# Mutating a minibinder against a bacterial acyltransferase

The target was 1-acyl-sn-glycerol-3-phosphate acyltransferase from Eubacteriales: MPYLWIFYGVYFLIKLYIKRTKFQILKKNMTQEEIDSYAYKEVKSLAKSLVDVTGSTVNVVGEENIPEGSCVFVGNHQANYDILAMLGFINKPIGFIAKKELMKLPAVNYWMKQIHCVFMDREDPRDSVRSIIEGVENLKKGYSMVIYPEGTRSQGPNMGEFKKGAMKLATKAGVPIVPVTINNTYEIFEAQKGKKVKASKVDIIISKPIETRGLSKEEQNNLSEFIKDIIQKNLNKIL

The starting design was a 78-residue minibinder: MTIEELLDELEEVESYEDLTAFFEENADVFDEHVGYFPDGETADDMLILLDFFGEDNFDILSRFKNELIDEARERLRQ

A model of the two together, with the target as the first chain:
């Protein structure tokens, strides 16, 4: 039904602009905490709608493992719908580290900024260093982040190499790492080669948090493999 | 190790792998001299940057490395 998806896309962009206008007016009378709470609720609602329109369901286990303070969720990355599933179905305000190219959609980039996403520009290392420093400070201030250490989407059930940078954000900020396992999002779109949207039963497993304060250099260097093993064991259980 | 020796070693780095190793192996020394770097970036900030940029963008990272060295050397002369 390609025409229905085009019309839904236009409707969704219009909705984003209306919500932006309303929020800009409301912000004038809000504290920062109220602003953050409002943005979280709006982005969660929008993300949930984008998943729901595919006919997909999202099963989340382990929500009791989410710490109260800021944390870094470290997850495998199968597909773009991983981001929407996390935003729409995890009961915690979260932001992402995103490539600057994702700012091509002005309505979308507005809301990504409101949830404290950090944008990285591969053509400007100086600005990217400043963005990394800002991201660490946001974690220290109590904002949580989702980071995908694979660097790219696997677009299938198999994980790539886990890079260490995601763990260093958490260890530098002194916040817990929460391993997250995501499966079946690649079936929604990527496995269809961009030709259609298919309903999927998405699984999210939230693992026990790993405290990062007081870790030795050796322990920090081993975090990426340790977290990958946790995620792989969970993938093996649901595959 | 002095800041001059650190910058000399950094200047000799010619690959993404060696740049990553430099910051991993010299993190404590780099961070002791953080005041010479324009944004106060630590070794871990650089490792996060390298990870996000990746090996495919090493030419950009190498130019940035050389700018960082030049700026730090200029601060030494003050």
């Amino acid at each position: 039904m390609p025409y229905l998806w085009i019309f839904y896309g236009v409707y969704f962009l219009i909705k984003l602009y209306i919500k932006r206008t309303k929020f800009q007016i409301l912000k004038k009378n809000m504290t920062q905490e109220e602003i953050d709470s409002y943005a979280y609720k709006e982005v969660k609602s929008l993300a949930k709608s984008l998943v729901d329109v595919t006919g997909s369901t999202v099963n989340v286990v382990g929500e009791e493992n989410i710490p109260e303070g800021s944390c870094v969720f470290v997850g495998n990355h199968q597909a773009n719908y991983d981001i929407l599933a996390m935003l729409g179905f995890i009961n915690k305000p979260i932001g992402f580290i995103a490539k600057k190219e994702l700012m091509k959609l002005p309505a979308v980039n507005y809301w990504m900024k409101q949830i404290h996403c950090v944008f990285m520009d591969r053509e400007d290392p100086r600005d990217s260093v400043r963005s990394i420093i800002e991201g660490v400070e946001n974690l220290k201030k109590g904002y949580s982040m989702v980071i995908y250490p694979e660097g790219t989407r696997s677009q299938g059930p198999n994980m790539g190499e886990f890079k260490k940078g995601a763990m260093k954000l958490a260890t530098k900020a002194g916040v817990p790492i929460v391993p997250v396992t995501i499966n079946n999002t690649y079936e929604i779109f990527e496995a269809q080669k961009g030709k259609k949207v298919k309903a999927s039963k998405v699984d999210i497993i939230i693992s026990k948090p790993i405290e990062t304060r007081g870790l030795s250099k050796e322990e920090q260097n081993n975090l990426s493999e340790f977290i990958k093993d946790i995620i792989q064991k969970n993938l093996n259980k649901i595959l | 190790m002095t800041i001059e020796e650190l910058l000399d070693e950094l200047e000799e780095v010619e690959s993404y792998e060696d740049l990553t190793a430099f910051f991993e192996e010299n993190a404590d020394v780099f961070d002791e001299h953080v005041g010479y770097f324009p944004d106060g970036e630590t070794a871990d900030d650089m490792l996060i940057l390298l990870d996000f940029f990746g090996e495919d963008n090493f030419d950009i990272l190498s130019r940035f490395k050389n700018e960082l060295i030049d700026e730090a050397r200029e601060r030494l002369r003050q």

The site centered on a target helix bearing P125, S128, V129 and I132, a largely nonpolar surface extended by I97 and M120 on nearby strands. Around it lay positively charged residues, including R122, R126, R130, K168 and K172. Binder helix 3 covered the center with I48, L49, F52 and F53, while helix 4 and the loop before helix 3 met the area around R126. Throughout, residues numbered up to 78 are the binder's, and higher numbers are the target's.

All structures and outcomes here were computed, and no affinity was measured. At each step, a script applied a pair of mutations to the running best.

## Step 1: L49W and F53Y

In the L49W/F53Y variant, predicted recognition of the target was far poorer than in the starting design. On helix 3, L49 had rested against the target's P125, S128, V129 and I132, and F53 against R122, P125 and S128. The variant could not be placed reliably, so its contacts are unknown. Tryptophan may have been too bulky for leucine's space, though the mutations were not tested separately. Neither was kept.

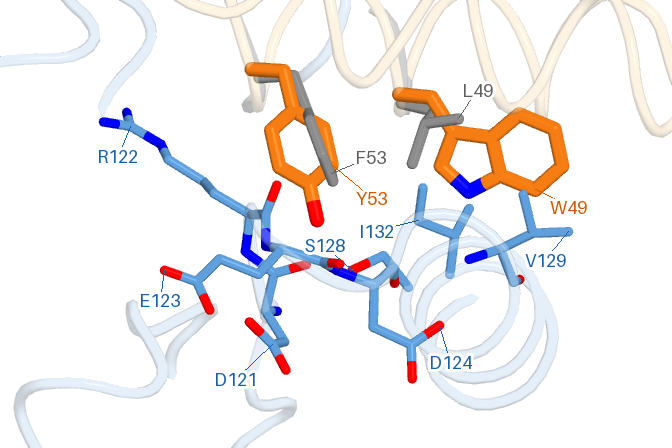
L49W and F53Y laid onto the earlier pose near target R122, S128, V129 and I132, with old side chains gray, new ones orange and target residues blue. Throughout, dashed lines are the polar contacts of just the one model drawn; the text goes by what most predictions agree on, which may be fewer bonds.

## Step 2: D44F and I48F

The pair D44F and I48F was predicted to underperform the running best by a wide margin. On helix 3, D44 had formed a salt bridge with target K168, and I48 had touched I132, K168 and L169. Both new rings found partners, F44 at K168 and K172, and F48 at S128, I132, G165 and K168. But the binder shifted, bringing Y36 and F37 onto the target and breaking D39's salt bridges to R126 and R130. The extra packing apparently did not repay the lost charge pairing.

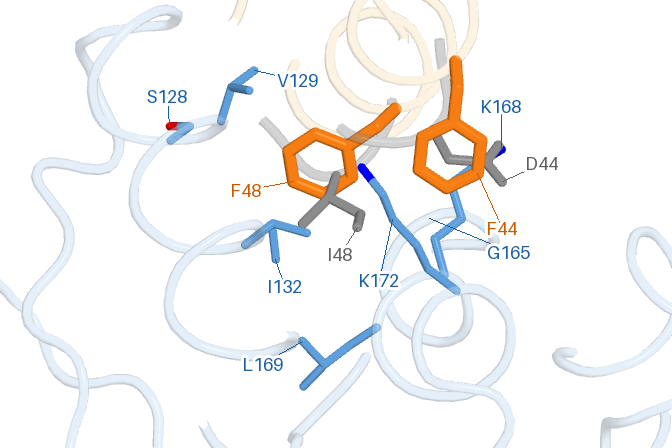
D44F and I48F among target S128, I132, G165, K168 and K172.

## Step 3: D28A and E41R

For modelled complex formation, D28A with E41R meant a large loss. Position 28, on helix 2, had no lasting contact in either form. Loop residue 41 still touched target V129, but as arginine it put a positive charge near R126, and binder D39 lost its hold on R130. Repulsion from this basic rim is a likely explanation.

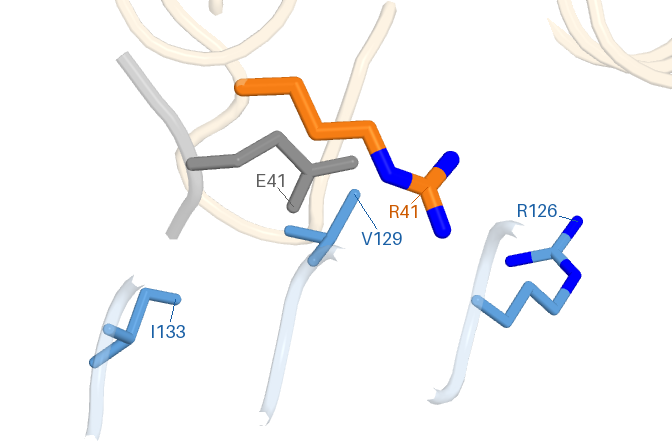
E41R beside target R126, V129 and I133.

## Step 4: L49A and E71D

With L49A and E71D, predicted recognition fell far below that of the running best, still the starting design. The shorter acid on helix 4 preserved the salt bridge to target R126. Alanine at 49, however, reached only V129, giving up P125, S128 and I132, and D39 again parted from R130. Removing nonpolar surface from the middle of the interface was probably the greater cost.

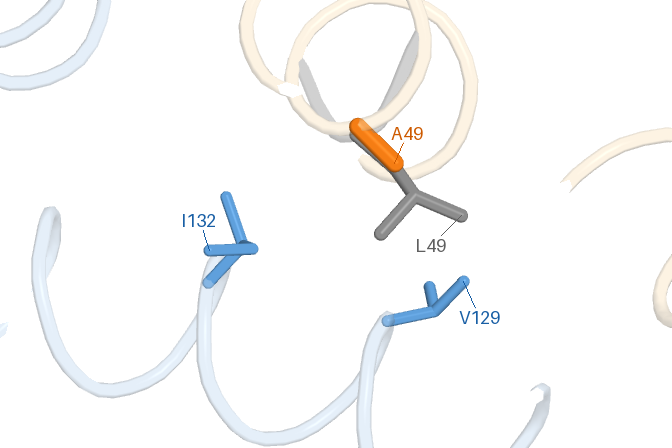
L49A near target V129 and I132, with the old binder laid onto the new pose.

## Step 5: A27E and I60K

The combination of A27E and I60K outperformed the running best in the prediction and replaced it. A27, on helix 2, had made no steady contact, whereas glutamate formed a salt bridge with target K217. On helix 4, I60 had leaned on P125, and lysine instead paired with the acidic E123. Binder E67 also gained a salt bridge to R126. Matching charges around the nonpolar center plausibly helped, though neither mutation can be credited alone.

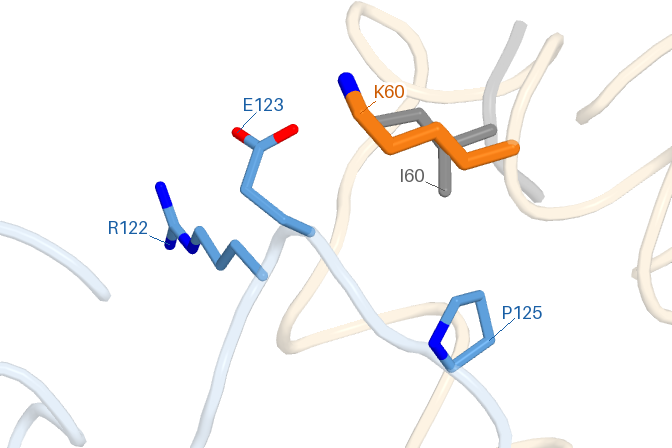
I60K with target R122, E123 and P125.

## Step 6: T20K and L49A

The computed consequence of T20K and L49A was a loss in complex formation. Position 20, on helix 2, stayed clear of the target. Alanine at 49 touched S128 and V129 but lost leucine's contacts with P125 and I132. Binder F52 picked up I132, as it had in step 4, yet this seemingly could not make up for the missing leucine.

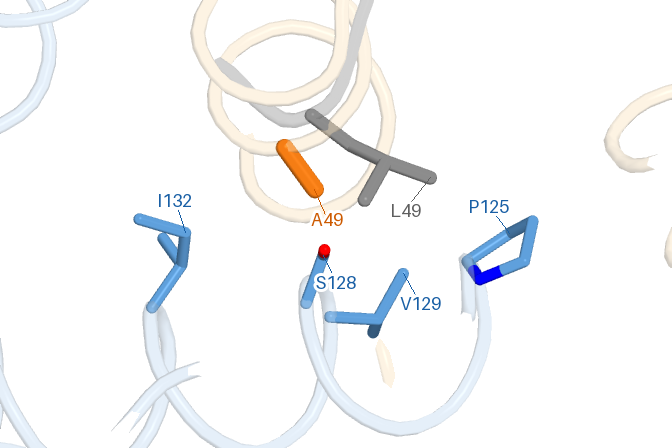
L49A facing target P125, S128, V129 and I132.

## Step 7: M46I and F53K

In the M46I/F53K variant, modelled recognition was much poorer than in the running best. On helix 3, M46 had only grazed target V129, and isoleucine made no steady contact. Lysine at 53 replaced the ring's packing against R122, P125 and S128 with hydrogen bonds to S128 and the R122 backbone. Lost nonpolar cover over P125, along with the cost of drawing a charge out of water, may have outweighed those bonds.

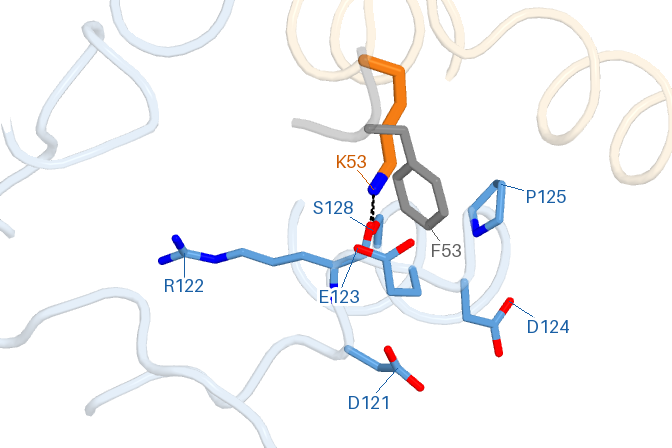
F53K next to target R122, P125 and S128.

## Step 8: D39E and F53Y

Together, D39E and F53Y roughly matched the running best in the prediction and were not carried forward. The longer loop acid kept its salt bridges to target R126 and R130 and reached V129. Tyrosine preserved phenylalanine's packing and added hydrogen bonds to the backbone of D121, R122 and D124. Interface hydrogen bonds replace bonds to water, which may be why they brought no clear benefit. The result also points to L49W as the likelier problem in step 1.

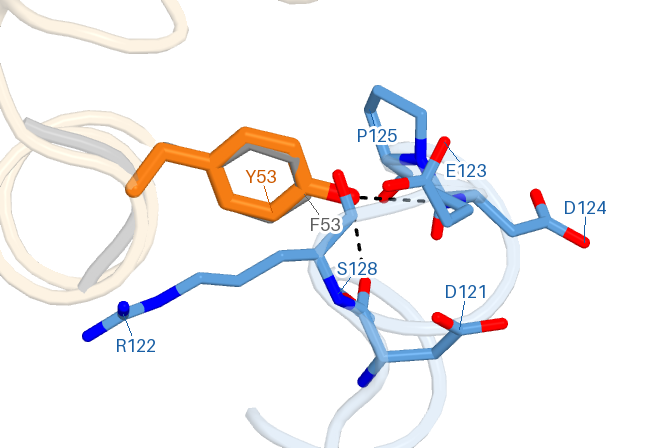
F53Y alongside target D121, R122, D124, P125 and S128.

## Step 9: M46R and F52Y

M46R and F52Y brought a large predicted loss in complex formation. F52 had reached from helix 3 to the target's I97 and M120, while M46 sat at the edge of V129. No trustworthy pose emerged, so contacts cannot explain the result. A hydroxyl in a nonpolar recess and an arginine near a basic surface are both possible liabilities.

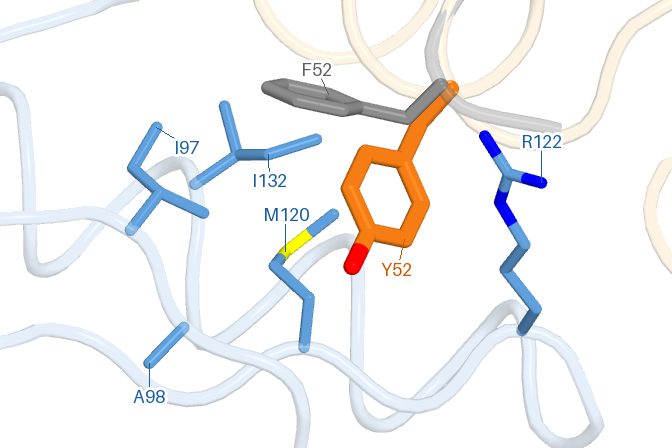
F52Y laid onto the earlier pose, near target I97, M120, R122 and I132.

## Step 10: E41A and F53L

In the E41A/F53L variant, predicted recognition improved, making it the new running best. Loop position 41 only brushed target V129 and I133, before and after. Leucine at 53 held on to R122 and P125 but let go of S128. Elsewhere, D51 gained a salt bridge to K168 and F52 met G165, while D39 lost R130. A smaller nonpolar residue may have let helix 3 settle differently, although E41A could also have contributed.

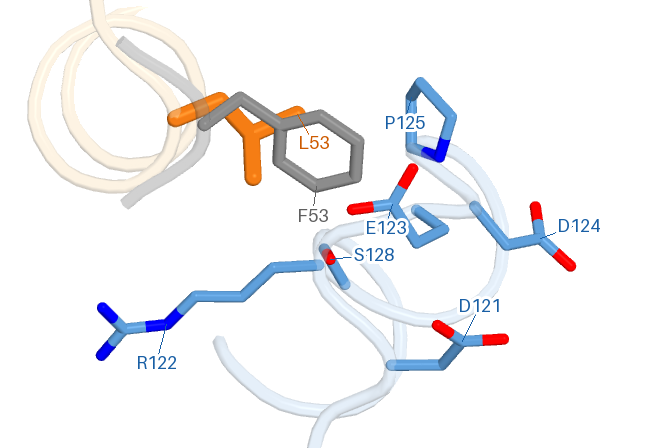
F53L by target R122, P125 and S128.

## Step 11: E67L and L68F

The helix 4 pair E67L and L68F was computed to fall far short of the running best. Leucine erased E67's salt bridge to target R126, and phenylalanine lost even the glancing contact L68 had made there. Neither engaged the target steadily, which suggests that a useful charge pair was traded for idle nonpolar surface.

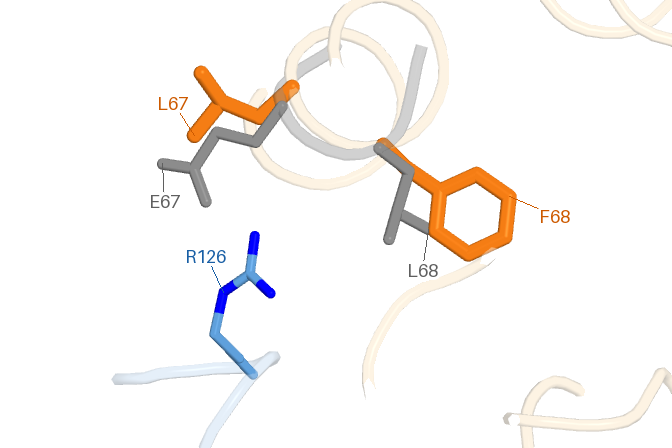
E67L and L68F with target R126.

## Step 12: L53F and F64Q

For L53F with F64Q, the predicted effect on complex formation was a large loss. Restoring phenylalanine at 53 restored its contact with target S128. On helix 4, F64 had spanned P125, R126 and V129, and the polar glutamine no longer reached V129. Poorer cover of that patch probably hurt, but the step also undid part of step 10, so the blame may be shared.

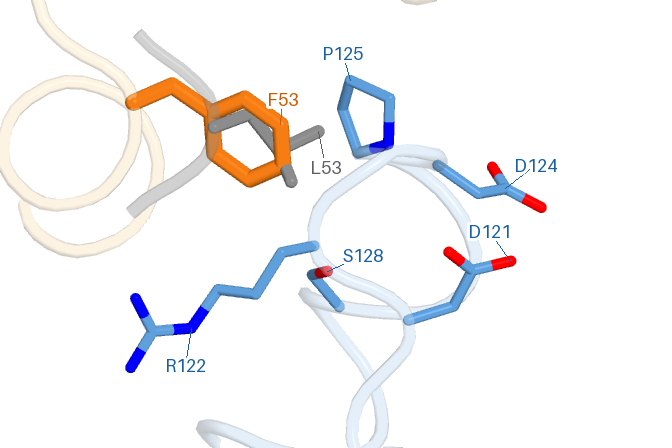
L53F near target R122, P125 and S128.

## Step 13: K60I and F64Y

With K60I and F64Y, modelled recognition was poorer than in the running best. Isoleucine still touched target E123 and P125 but could not form lysine's salt bridge. Tyrosine at 64 kept the same partners as phenylalanine, while D39 switched from R126 to R130. A benefit from the K60 charge pair would fit both this result and step 5, though the added hydroxyl may have had its own cost.

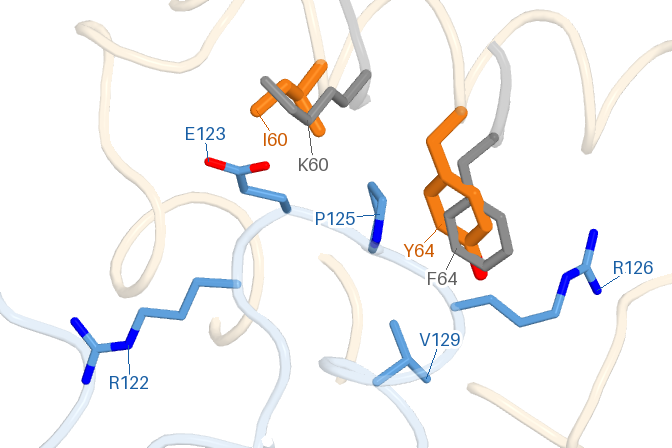
K60I and F64Y against target E123, P125, R126 and V129.

## Step 14: D39E and F64W

The combination of D39E and F64W underperformed the running best in the prediction. Glutamate retained the salt bridge to target R126 and added contact with V129. Tryptophan covered P125, R126 and V129, as phenylalanine had. The contacts offer no clear cause, although the neutral result with D39E in step 8 casts suspicion on the larger ring.

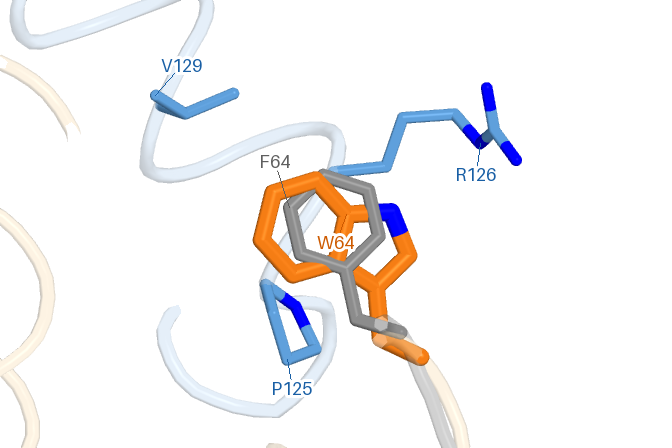
F64W over target P125, R126 and V129.

## Step 15: I48L and L49F

I48L and L49F produced a large loss in computed complex formation. Leucine at 48 added target G165 and L169 to its contacts, and phenylalanine at 49 kept all of that position's partners. In the binder's loop, however, D39 lost its salt bridge to R126 and T42 its hydrogen bond to K172. Extra bulk at the center may have disturbed the fit at the rim.

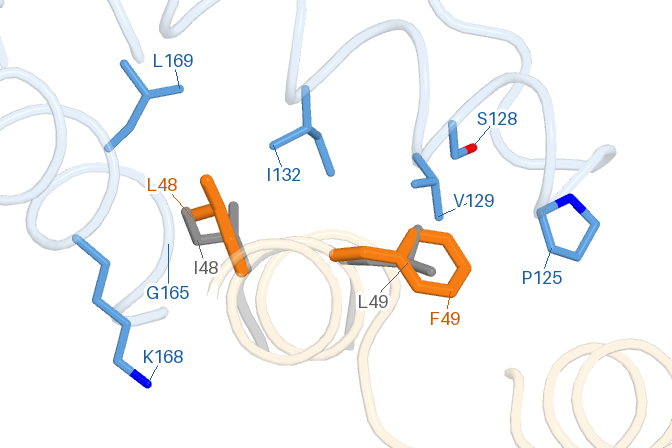
I48L and L49F among target P125, V129, I132, G165, K168 and L169.

## Step 16: L49I and L53V

In the L49I/L53V variant, predicted recognition was poorer than in the running best. Both residues kept their target partners and helix 3 gained some packing, but the salt bridges from D51 to K168 and from K60 to E123 disappeared. Isoleucine and valine branch close to the backbone and suit helices less well than leucine, so they may have altered how the helix sat.

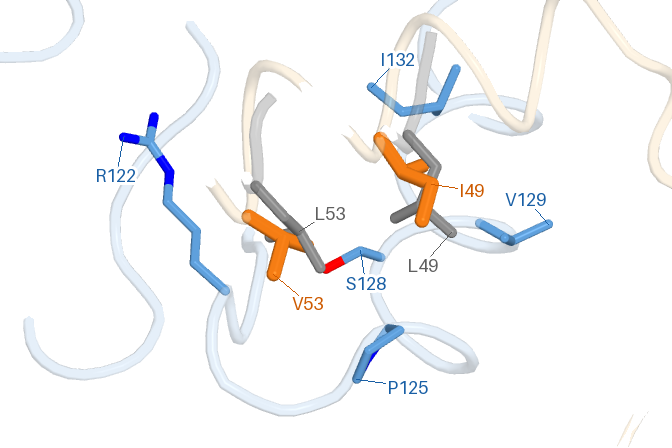
L49I and L53V with target R122, P125, S128, V129 and I132.

## The final design: A27E, E41A, F53L and I60K

The overall best came from step 10 and also carried the mutations from step 5. It was predicted to be far better than the start, with a confidently modelled interface.

Its sequence was: MTIEELLDELEEVESYEDLTAFFEENEDVFDEHVGYFPDGATADDMLILLDFLGEDNFDKLSRFKNELIDEARERLRQ

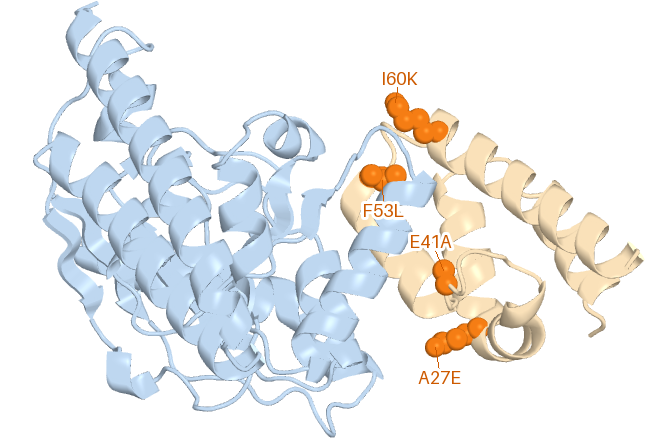
The final complex, with the target pale blue, the binder pale orange and the side chains changed by A27E, E41A, F53L and I60K as orange spheres.

## What this target wants from a binder

The predictions favored a nonpolar center with closely matched shapes: binder I48 against target I132 and K168, L49 across the P125 to I132 surface, F52 toward I97 and I147, L53 on R122 and P125, and F64 over P125, R126 and V129. Position 53 also accommodated aromatic rings, whereas every variant that replaced L49 fared worse.

Around that center, they favored complementary polar groups: the acids D39, E67 and E71 at target R126, D51 at K168, D45 and the hydrogen-bonding T42 at K172, and the basic K60 at E123. The salt bridge from E27 to K217 was not among the final contacts, so its role is less certain.

Because mutations came in pairs, individual causes remain inferences. Still, the predictions argued against shrinking or enlarging L49, putting rings at 44 and 48, placing positive charge at 41, 46 or 53, removing the charge at 60 or 67, and replacing F52 or F64 with more polar or larger side chains. They favored packing that filled the center while leaving the surrounding charges paired.